Editing a minibinder against TonB from an Acidobacteriota bacterium

Target, the energy transducer TonB (possibly one domain of it): MTGEDIRPALPIRGSDPQVNPWELHEEGDVIVEITVDEAGNVVDKKILSSMGLAIDRKVLLALETWHFHPATRDGIPIPSRQDVHYHFKPS

Starting binder, 94 residues: SRLRREAIAAAKRAVREDSPEAIEEAREAIRRWLEEMGFGYHYMRLLDEPSLEDMREAAEIISEYVPESMRDREFRMFIRTLLGFFARRRRERQ

Backbone model:
């Protein structure tokens, strides 16, 4: 068994970040590396690209609400790391 | 939205037909939906970087995992996660 059939963790449900309009001064991206365990829970988060502490915190809080189908190797749930990209634009 | 349903349908067609043309149509249907949802240039680039083979895989994943009832909000996160997966895989292969 080689583990050749890898499927990523895929979201089921969760909430969007609660970012207020006055917090957005420039267009940009927050990129987070998440770790999803075999049960589909987000168990770690690492900011890869920041828009500042206030916006980053809102993104991290939203990611805590998400549940995933776990990643699988040959149909067997495995822990995984994936990047999630949030784009924000001033209104 | 209509464009979400069109993107899902194009993904299913790409899996069924398994041709370069159908796979590229799925990429373009996703692009149109991304534009409607206000995604920035970063995501447009992330959608263009996957190879034909990666886009075939993306279409398979969408076809398998995305129910017809999925709303735009959930589909946004799904596409974020999927494009992030391929971007990360490209980084790790370098």
């Amino acid at each position: 068994m080689t583990g050749e059939d890898i499927r990523p963790a895929l979201p089921i449900r969760g909430s969007d970040p609660q970012v207020n309009p006055w917090e957005l001064h420039e267009e940009g991206d927050v990129i987070v590396e998440i770790t999803v365990d075999e049960a589909g829970n987000v168990v770690d988060k690492k900011i890869l690209s920041s828009m500042g502490l206030a916006i980053d915190r809102k993104v991290l809080l939203a990611l805590e609400t998400w549940h995933f189908h776990p990643a699988t190797r040959d149909g067997i749930p495995i822990p995984s790391r994936q990047d999630v990209h949030y784009h924000f634009k001033p209104s | 939205s209509r464009l979400r349903r069109e993107a899902i349908a194009a993904a299913k067609r790409a899996v069924r037909e398994d041709s370069p043309e159908a796979i590229e149509e799925a990429r373009e249907a996703i692009r149109r939906w991304l534009e409607e949802m206000g995604f920035g240039y970063h995501y447009m680039r992330l959608l263009d970087e996957p190879s034909l083979e990666d886009m075939r895989e993306a279409a398979e994943i969408i076809s398998e995992y995305v129910p017809e009832s999925m709303r735009d909000r959930e589909f946004r996160m799904f596409i974020r996660t999927l494009l992030g997966f391929f971007a990360r895989r490209r980084r790790e292969r370098q």

The binder meets the site with three helices. Helix 3 lies by the target strand carrying H85 and H87, while helix 4 faces target R7, P8 and L10. Helix 5 runs from target D16, across a nonpolar patch around P11, W66 and V84, to the acidic E33 and D83. Every structure and outcome here is computed, and none comes from a binding measurement. Each variant is built on the running best, initially the starting binder.

The first variant is Y43T+E57D+F78H. Binder Y43 hydrogen-bonds to the backbone of target H85 and rests against H85 and H87, E57 grazes target I6 and R7, and F78 covers target L10 and P11. These edits produce a large predicted loss in binding. No reliable bound arrangement emerges, so any explanation is tentative, but shortening one aromatic contact and making another polar may be too costly.

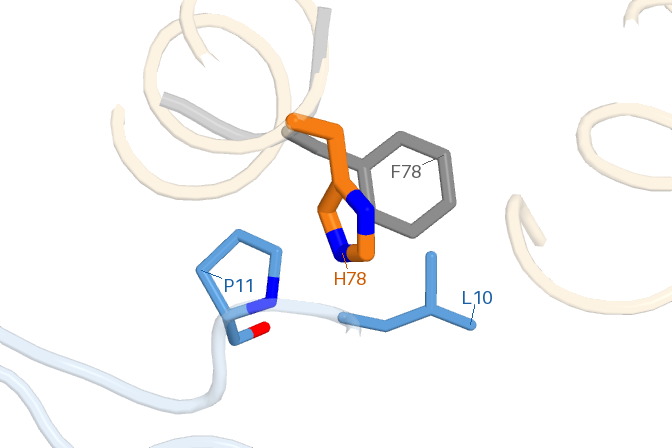
F78H beside target L10 and P11, with the old side chain gray, the new one orange and target residues blue. Here and below, any dashes link polar atoms that lie close in one sampled model; the text counts only contacts that most of the models share.

Next is T81V, where the binder's threonine touches target P11. The change increases predicted affinity and becomes the running best. Valine keeps P11 and adds target W66 and F68. It is nearly the same shape as threonine, with a methyl replacing the hydroxyl, so the likely benefit is a better match to nonpolar surroundings.

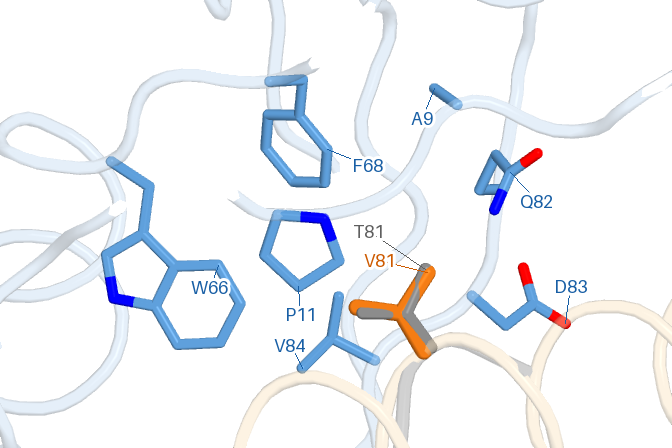
T81V with target P11, W66, F68 and V84.

In E60K+M77I, binder E60 starts with a salt bridge to target R7, and M77 lies against target P11, R13, G14 and W66. Following these edits, the binder is expected to bind more weakly. K60 only brushes R7, and I77 loses R13. Facing arginine with another positive charge is a plausible cost, though the branched isoleucine may contribute.

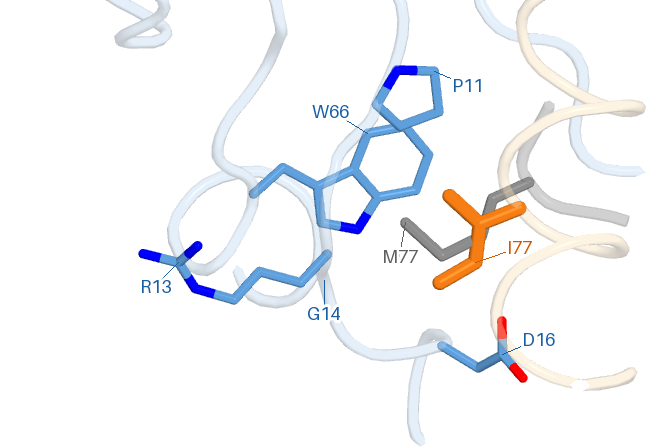
M77I with target P11, R13, G14 and W66.

Y43T+V81N replaces the tyrosine bonded to the target H85 backbone and the valine touching target P11, W66 and F68. The pair produces a large loss in modelled binding. T43 makes no lasting contact, while N81 gives up W66 and hydrogen-bonds to target Q82. That bond apparently cannot repay the lost backbone bond and the burial of a polar amide.

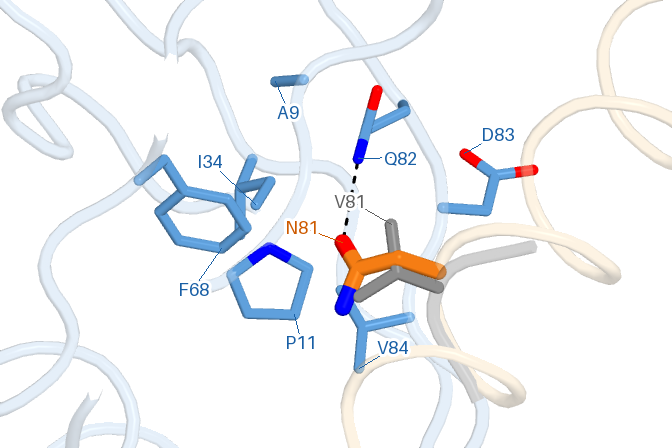
V81N with target P11, F68 and Q82.

D48E lengthens a helix 3 residue that has no persistent contact with the target. It leaves predicted affinity about the same and is not kept. E48 also stays clear of the target, so a swap that preserves charge probably has little to act on.

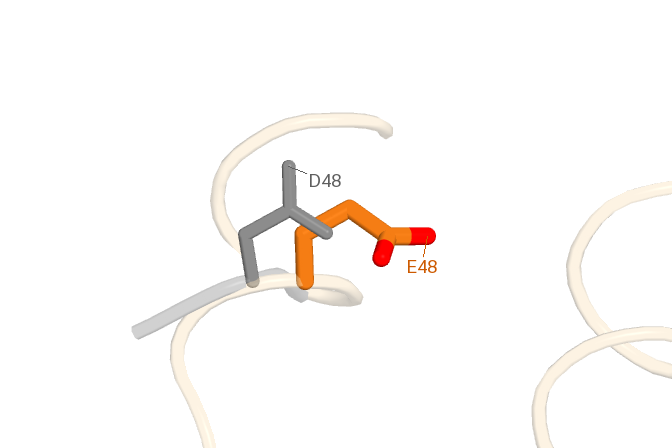
D48E, with no target residue near enough to be drawn.

R73T+M77V edits two helix 5 residues. Binder R73 hydrogen-bonds to the target G14 backbone and pairs with D16, while M77 spans target P11, R13, G14 and W66. The resulting binder is predicted to bind much more weakly. T73 only skims D16 and W66, and V77 retains just P11 and W66. Both side chains seem too short, and threonine has no charge to offer D16.

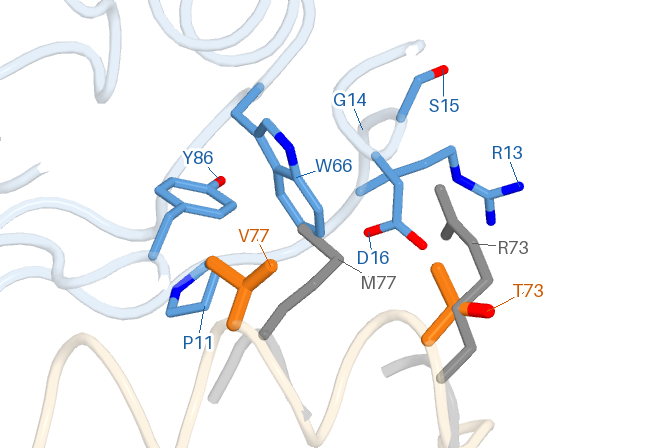
R73T+M77V with target P11, G14, D16 and W66.

Y43A+Y65W+F85T touches all three helices. Binder Y43 holds target H85, Y65 rests on target R7 and L10, and F85 covers target P8. Together they produce a loss in computed binding. A43 falls out of contact, W65 meets target L10 and H69, and T85 trades P8 for a hydrogen bond to target Q82. Binder R45 takes up H85 as H42 loses its bond there, suggesting that helix 3 settles differently without the ring at 43.

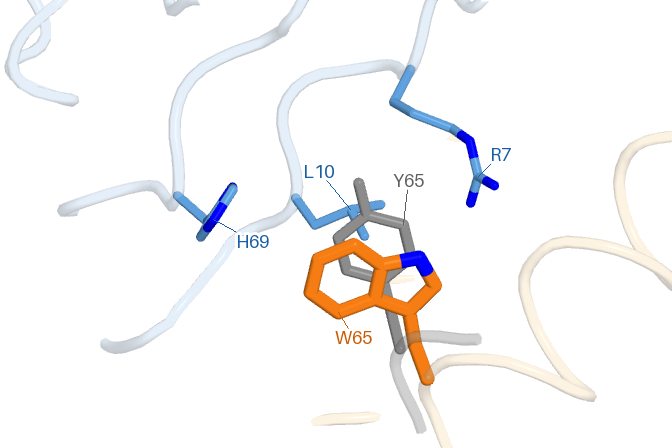
Y65W with target R7, L10 and H69.

In Y43H+R80I, both original residues hydrogen-bond to the target H85 backbone, and binder R80 also leans on target V84 and Y86. The change increases predicted affinity, and both edits enter the running best. H43 preserves its backbone bond and touches H87 as well as H85. I80 loses its bond but keeps V84 and Y86, which binder M77 now reaches too. A compact polar ring and a better nonpolar fit could each help, but neither edit is tested alone.

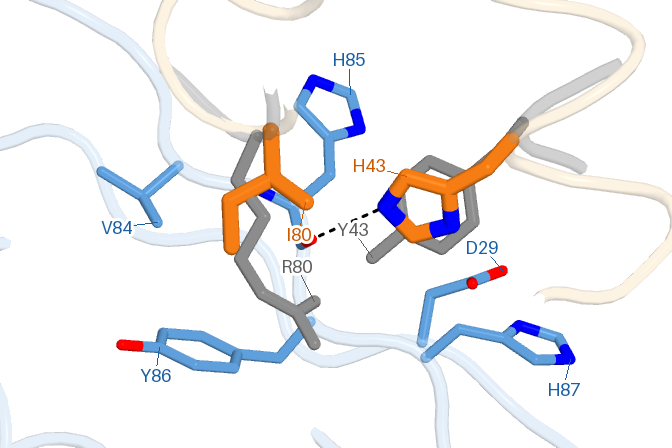
Y43H+R80I with target V84, H85, Y86 and H87.

F78V shrinks the binder ring lying over target L10 and P11. Afterwards the binder is expected to bind more weakly. Valine reaches only P11, and the contacts of binder V81 with target F68 and binder M77 with target Y86 disappear. Nonpolar character alone seems insufficient here, and the ring's bulk probably helps seat its neighbours.

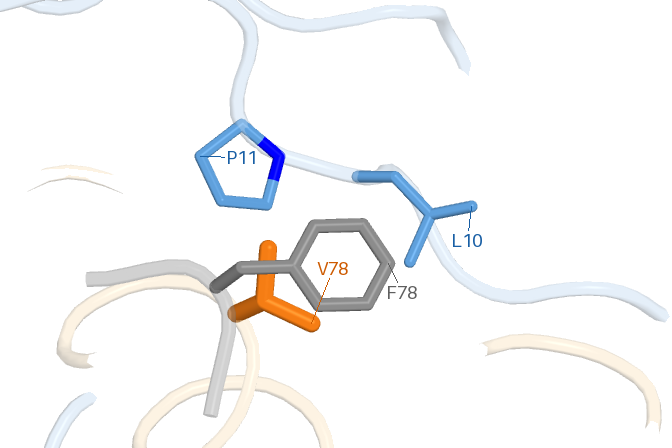
F78V with target L10 and P11.

Y41E+D48E+E74L changes two binder residues with no lasting target contact, plus E74, which grazes target I12. The combination produces a predicted gain in binding, and all three edits are carried forward. E41 and E48 remain off the interface, while L74 nestles against target P11, I12 and W66. Replacing a charge with leucine beside this nonpolar patch is the likeliest explanation, especially as D48E was neutral earlier, but E74L is not isolated.

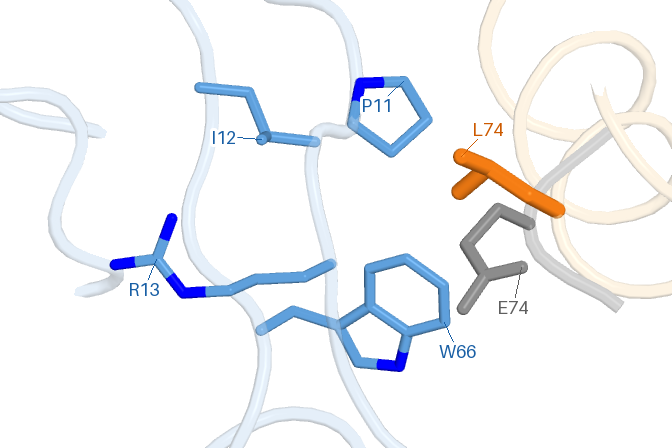
E74L with target P11, I12 and W66.

In H42Y+V81S, binder H42 begins against target D29 and hydrogen-bonded to target H85, with V81 on target P11 and F68. The edits sharply decrease modelled affinity. Y42 loses contact, and S81 exchanges its nonpolar partners for a hydrogen bond to target Q82. As with asparagine, that bond appears a poor substitute, though the loss of H42 may matter as much.

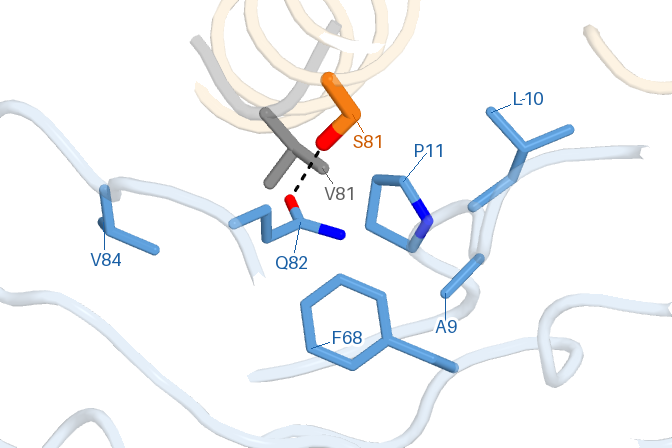
V81S with target P11, F68 and Q82.

E60Y+E64L+R91K alters salt bridges at both ends of the site, from binder E60 and E64 to target R7 and from binder R91 to target D83. This binder is predicted to bind far more weakly. Y60 lies against R7, L64 hardly reaches it, and K91 leaves D83 despite keeping its charge. The lost charge pairs are the probable cause, and lysine may lack the reach or geometry of arginine.

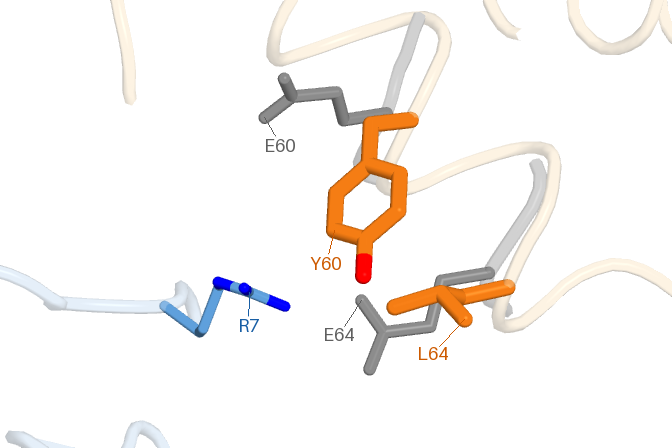
E60Y+E64L with target R7.

E64Y+I80N replaces one of the glutamates paired with target R7 and the isoleucine now resting on target V84 and H85. It produces a loss in predicted binding. Y64 finds no steady partner, and binder E60 also loses its bridge to R7. N80 keeps its neighbours and restores a hydrogen bond to the H85 backbone, which apparently does not offset leaving R7 unpaired and adding polarity beside V84.

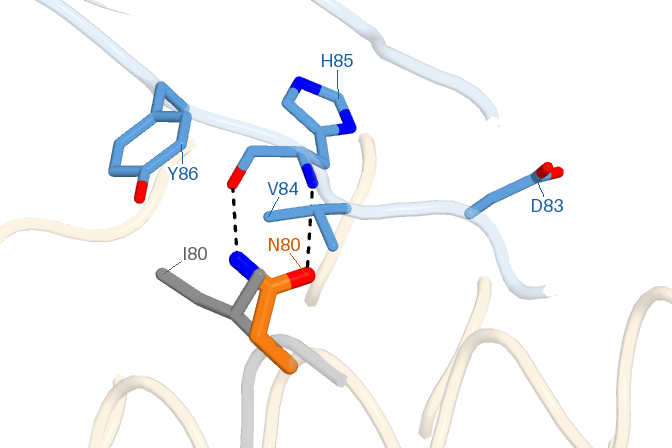
I80N with target V84, H85 and Y86.

In E57N+Y65F, binder E57 sits at the fringe of target I6 and R7, and Y65 touches target L10. These edits greatly decrease computed affinity. N57 loses contact, while F65 keeps L10 and adds target H69. The bridge from binder E60 to R7 also goes, so less negative charge near R7 may matter, but the contacts do not explain a loss this large.

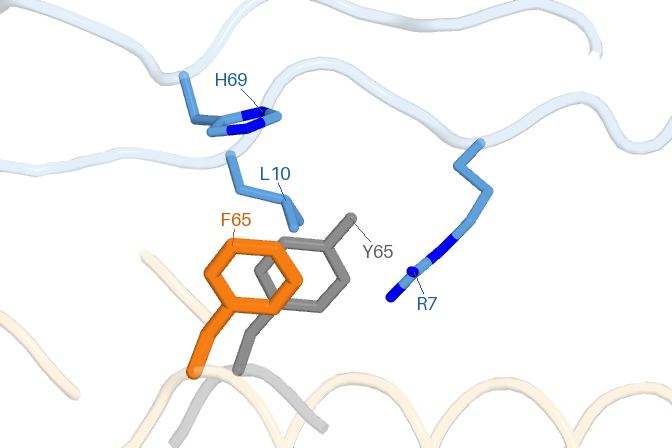
Y65F with target R7, L10 and H69.

L46E+E60W changes the binder leucine against target H85 and the glutamate bridging to target R7. The binder is then expected to bind much more weakly. E46 leaves H85, and W60 lies against R7 but displaces no need for a counter-charge. Losing a nonpolar contact and a salt bridge together probably weakens two separate parts of the interface.

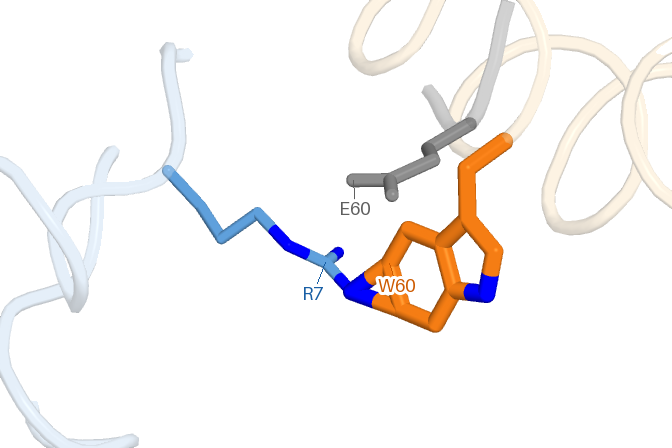
E60W with target R7.

E57V+L74W+M77H starts from binder E57 near target I6 and R7, L74 on target P11, I12 and W66, and M77 on target P11, W66, V84 and Y86. The set produces a large predicted loss in binding. V57 just brushes I6, and W74 shifts to target I12, R13 and G14. H77 keeps W66 and hydrogen-bonds to target D16. Both rings abandon P11, suggesting that they fit the patch less well than the flexible chains they replace.

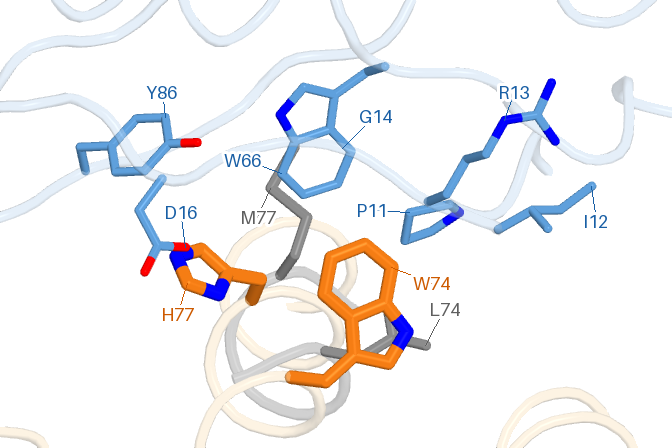
L74W+M77H with target P11, I12, G14, D16 and W66.

In L46F+L74I+I80Y, binder L46 touches target H85, L74 touches target P11, I12 and W66, and I80 touches target V84 and H85. Modelled affinity drops steeply. I74 keeps its partners and adds target R13, but F46 loses contact and Y80 trades V84 for Y86, making a backbone-to-backbone hydrogen bond with H85. Binder H42 and H43 both let go of H85, so the added rings may crowd this strand.

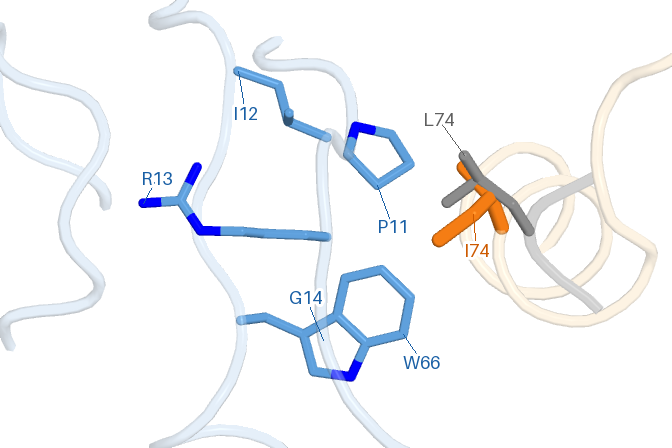
L74I with target P11, I12, R13 and W66.

M77I on its own replaces the methionine spanning target P11, W66, V84 and Y86. The binder is predicted to bind more weakly. Isoleucine keeps P11 and W66 but turns toward target G14 and S15 in place of V84 and Y86, and binder L74 loses P11 and W66. Methionine's long, unbranched chain probably crosses the patch without disturbing its neighbour, consistent with the poorer variants carrying valine or histidine here.

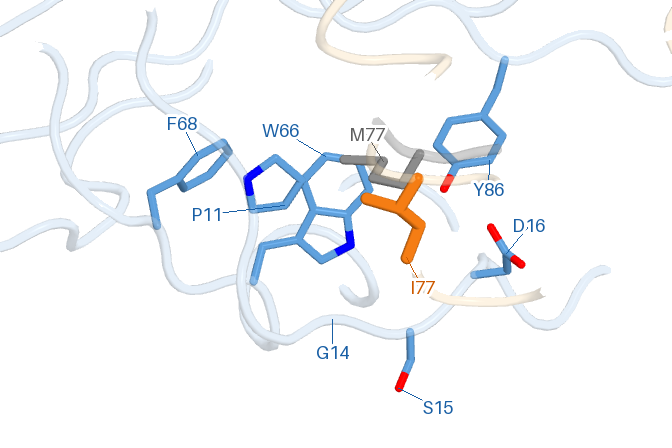
M77I with target P11, G14, S15, W66 and Y86.

The overall best carries Y41E+Y43H+D48E+E74L+R80I+T81V. It is predicted to bind far better than the starting binder, with a confidently modelled interface.

Final binder: SRLRREAIAAAKRAVREDSPEAIEEAREAIRRWLEEMGFGEHHMRLLEEPSLEDMREAAEIISEYVPESMRDRLFRMFIIVLLGFFARRRRERQ

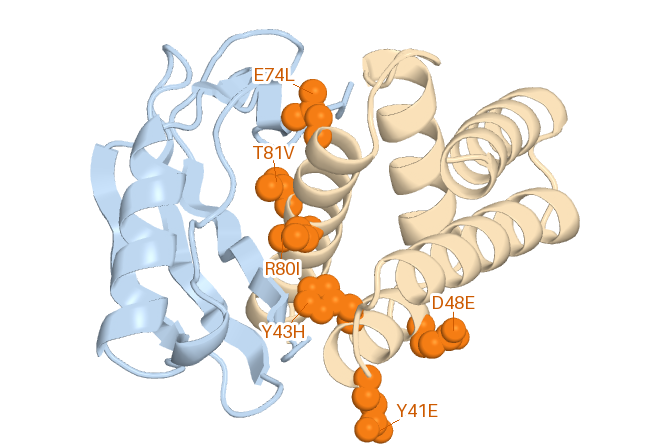
The final complex, with the target pale blue, the binder pale orange and side chains that differ from the start as orange spheres.

For this target, the predictions favor a nonpolar face on helix 5 over target L10, P11, I12, W66, F68 and V84. That means leucine at binder position 74, flexible methionine at 77, bulky phenylalanine at 78, isoleucine at 80 and valine at 81. Single edits support the choices at 77, 78 and 81, while the rest are inferred from combinations or retained contacts. Around target H85, the predictions favor histidines at binder 42 and 43 with leucine at 46, and near target P8 and L10 they retain binder I61, Y65 and F85.

At the rim they favor complementary charges, with binder E60 and E64 facing target R7, binder R73 facing target D16, and binder R88 and R91 by target E33 and D83. They argue against removing those charges, putting small residues at 43 or 78, branching at 77, or adding large rings at 46, 74 or 80. They also argue against trading nonpolar contact for a new hydrogen bond, since every variant that does so at 77, 81 or 85 has weaker predicted binding.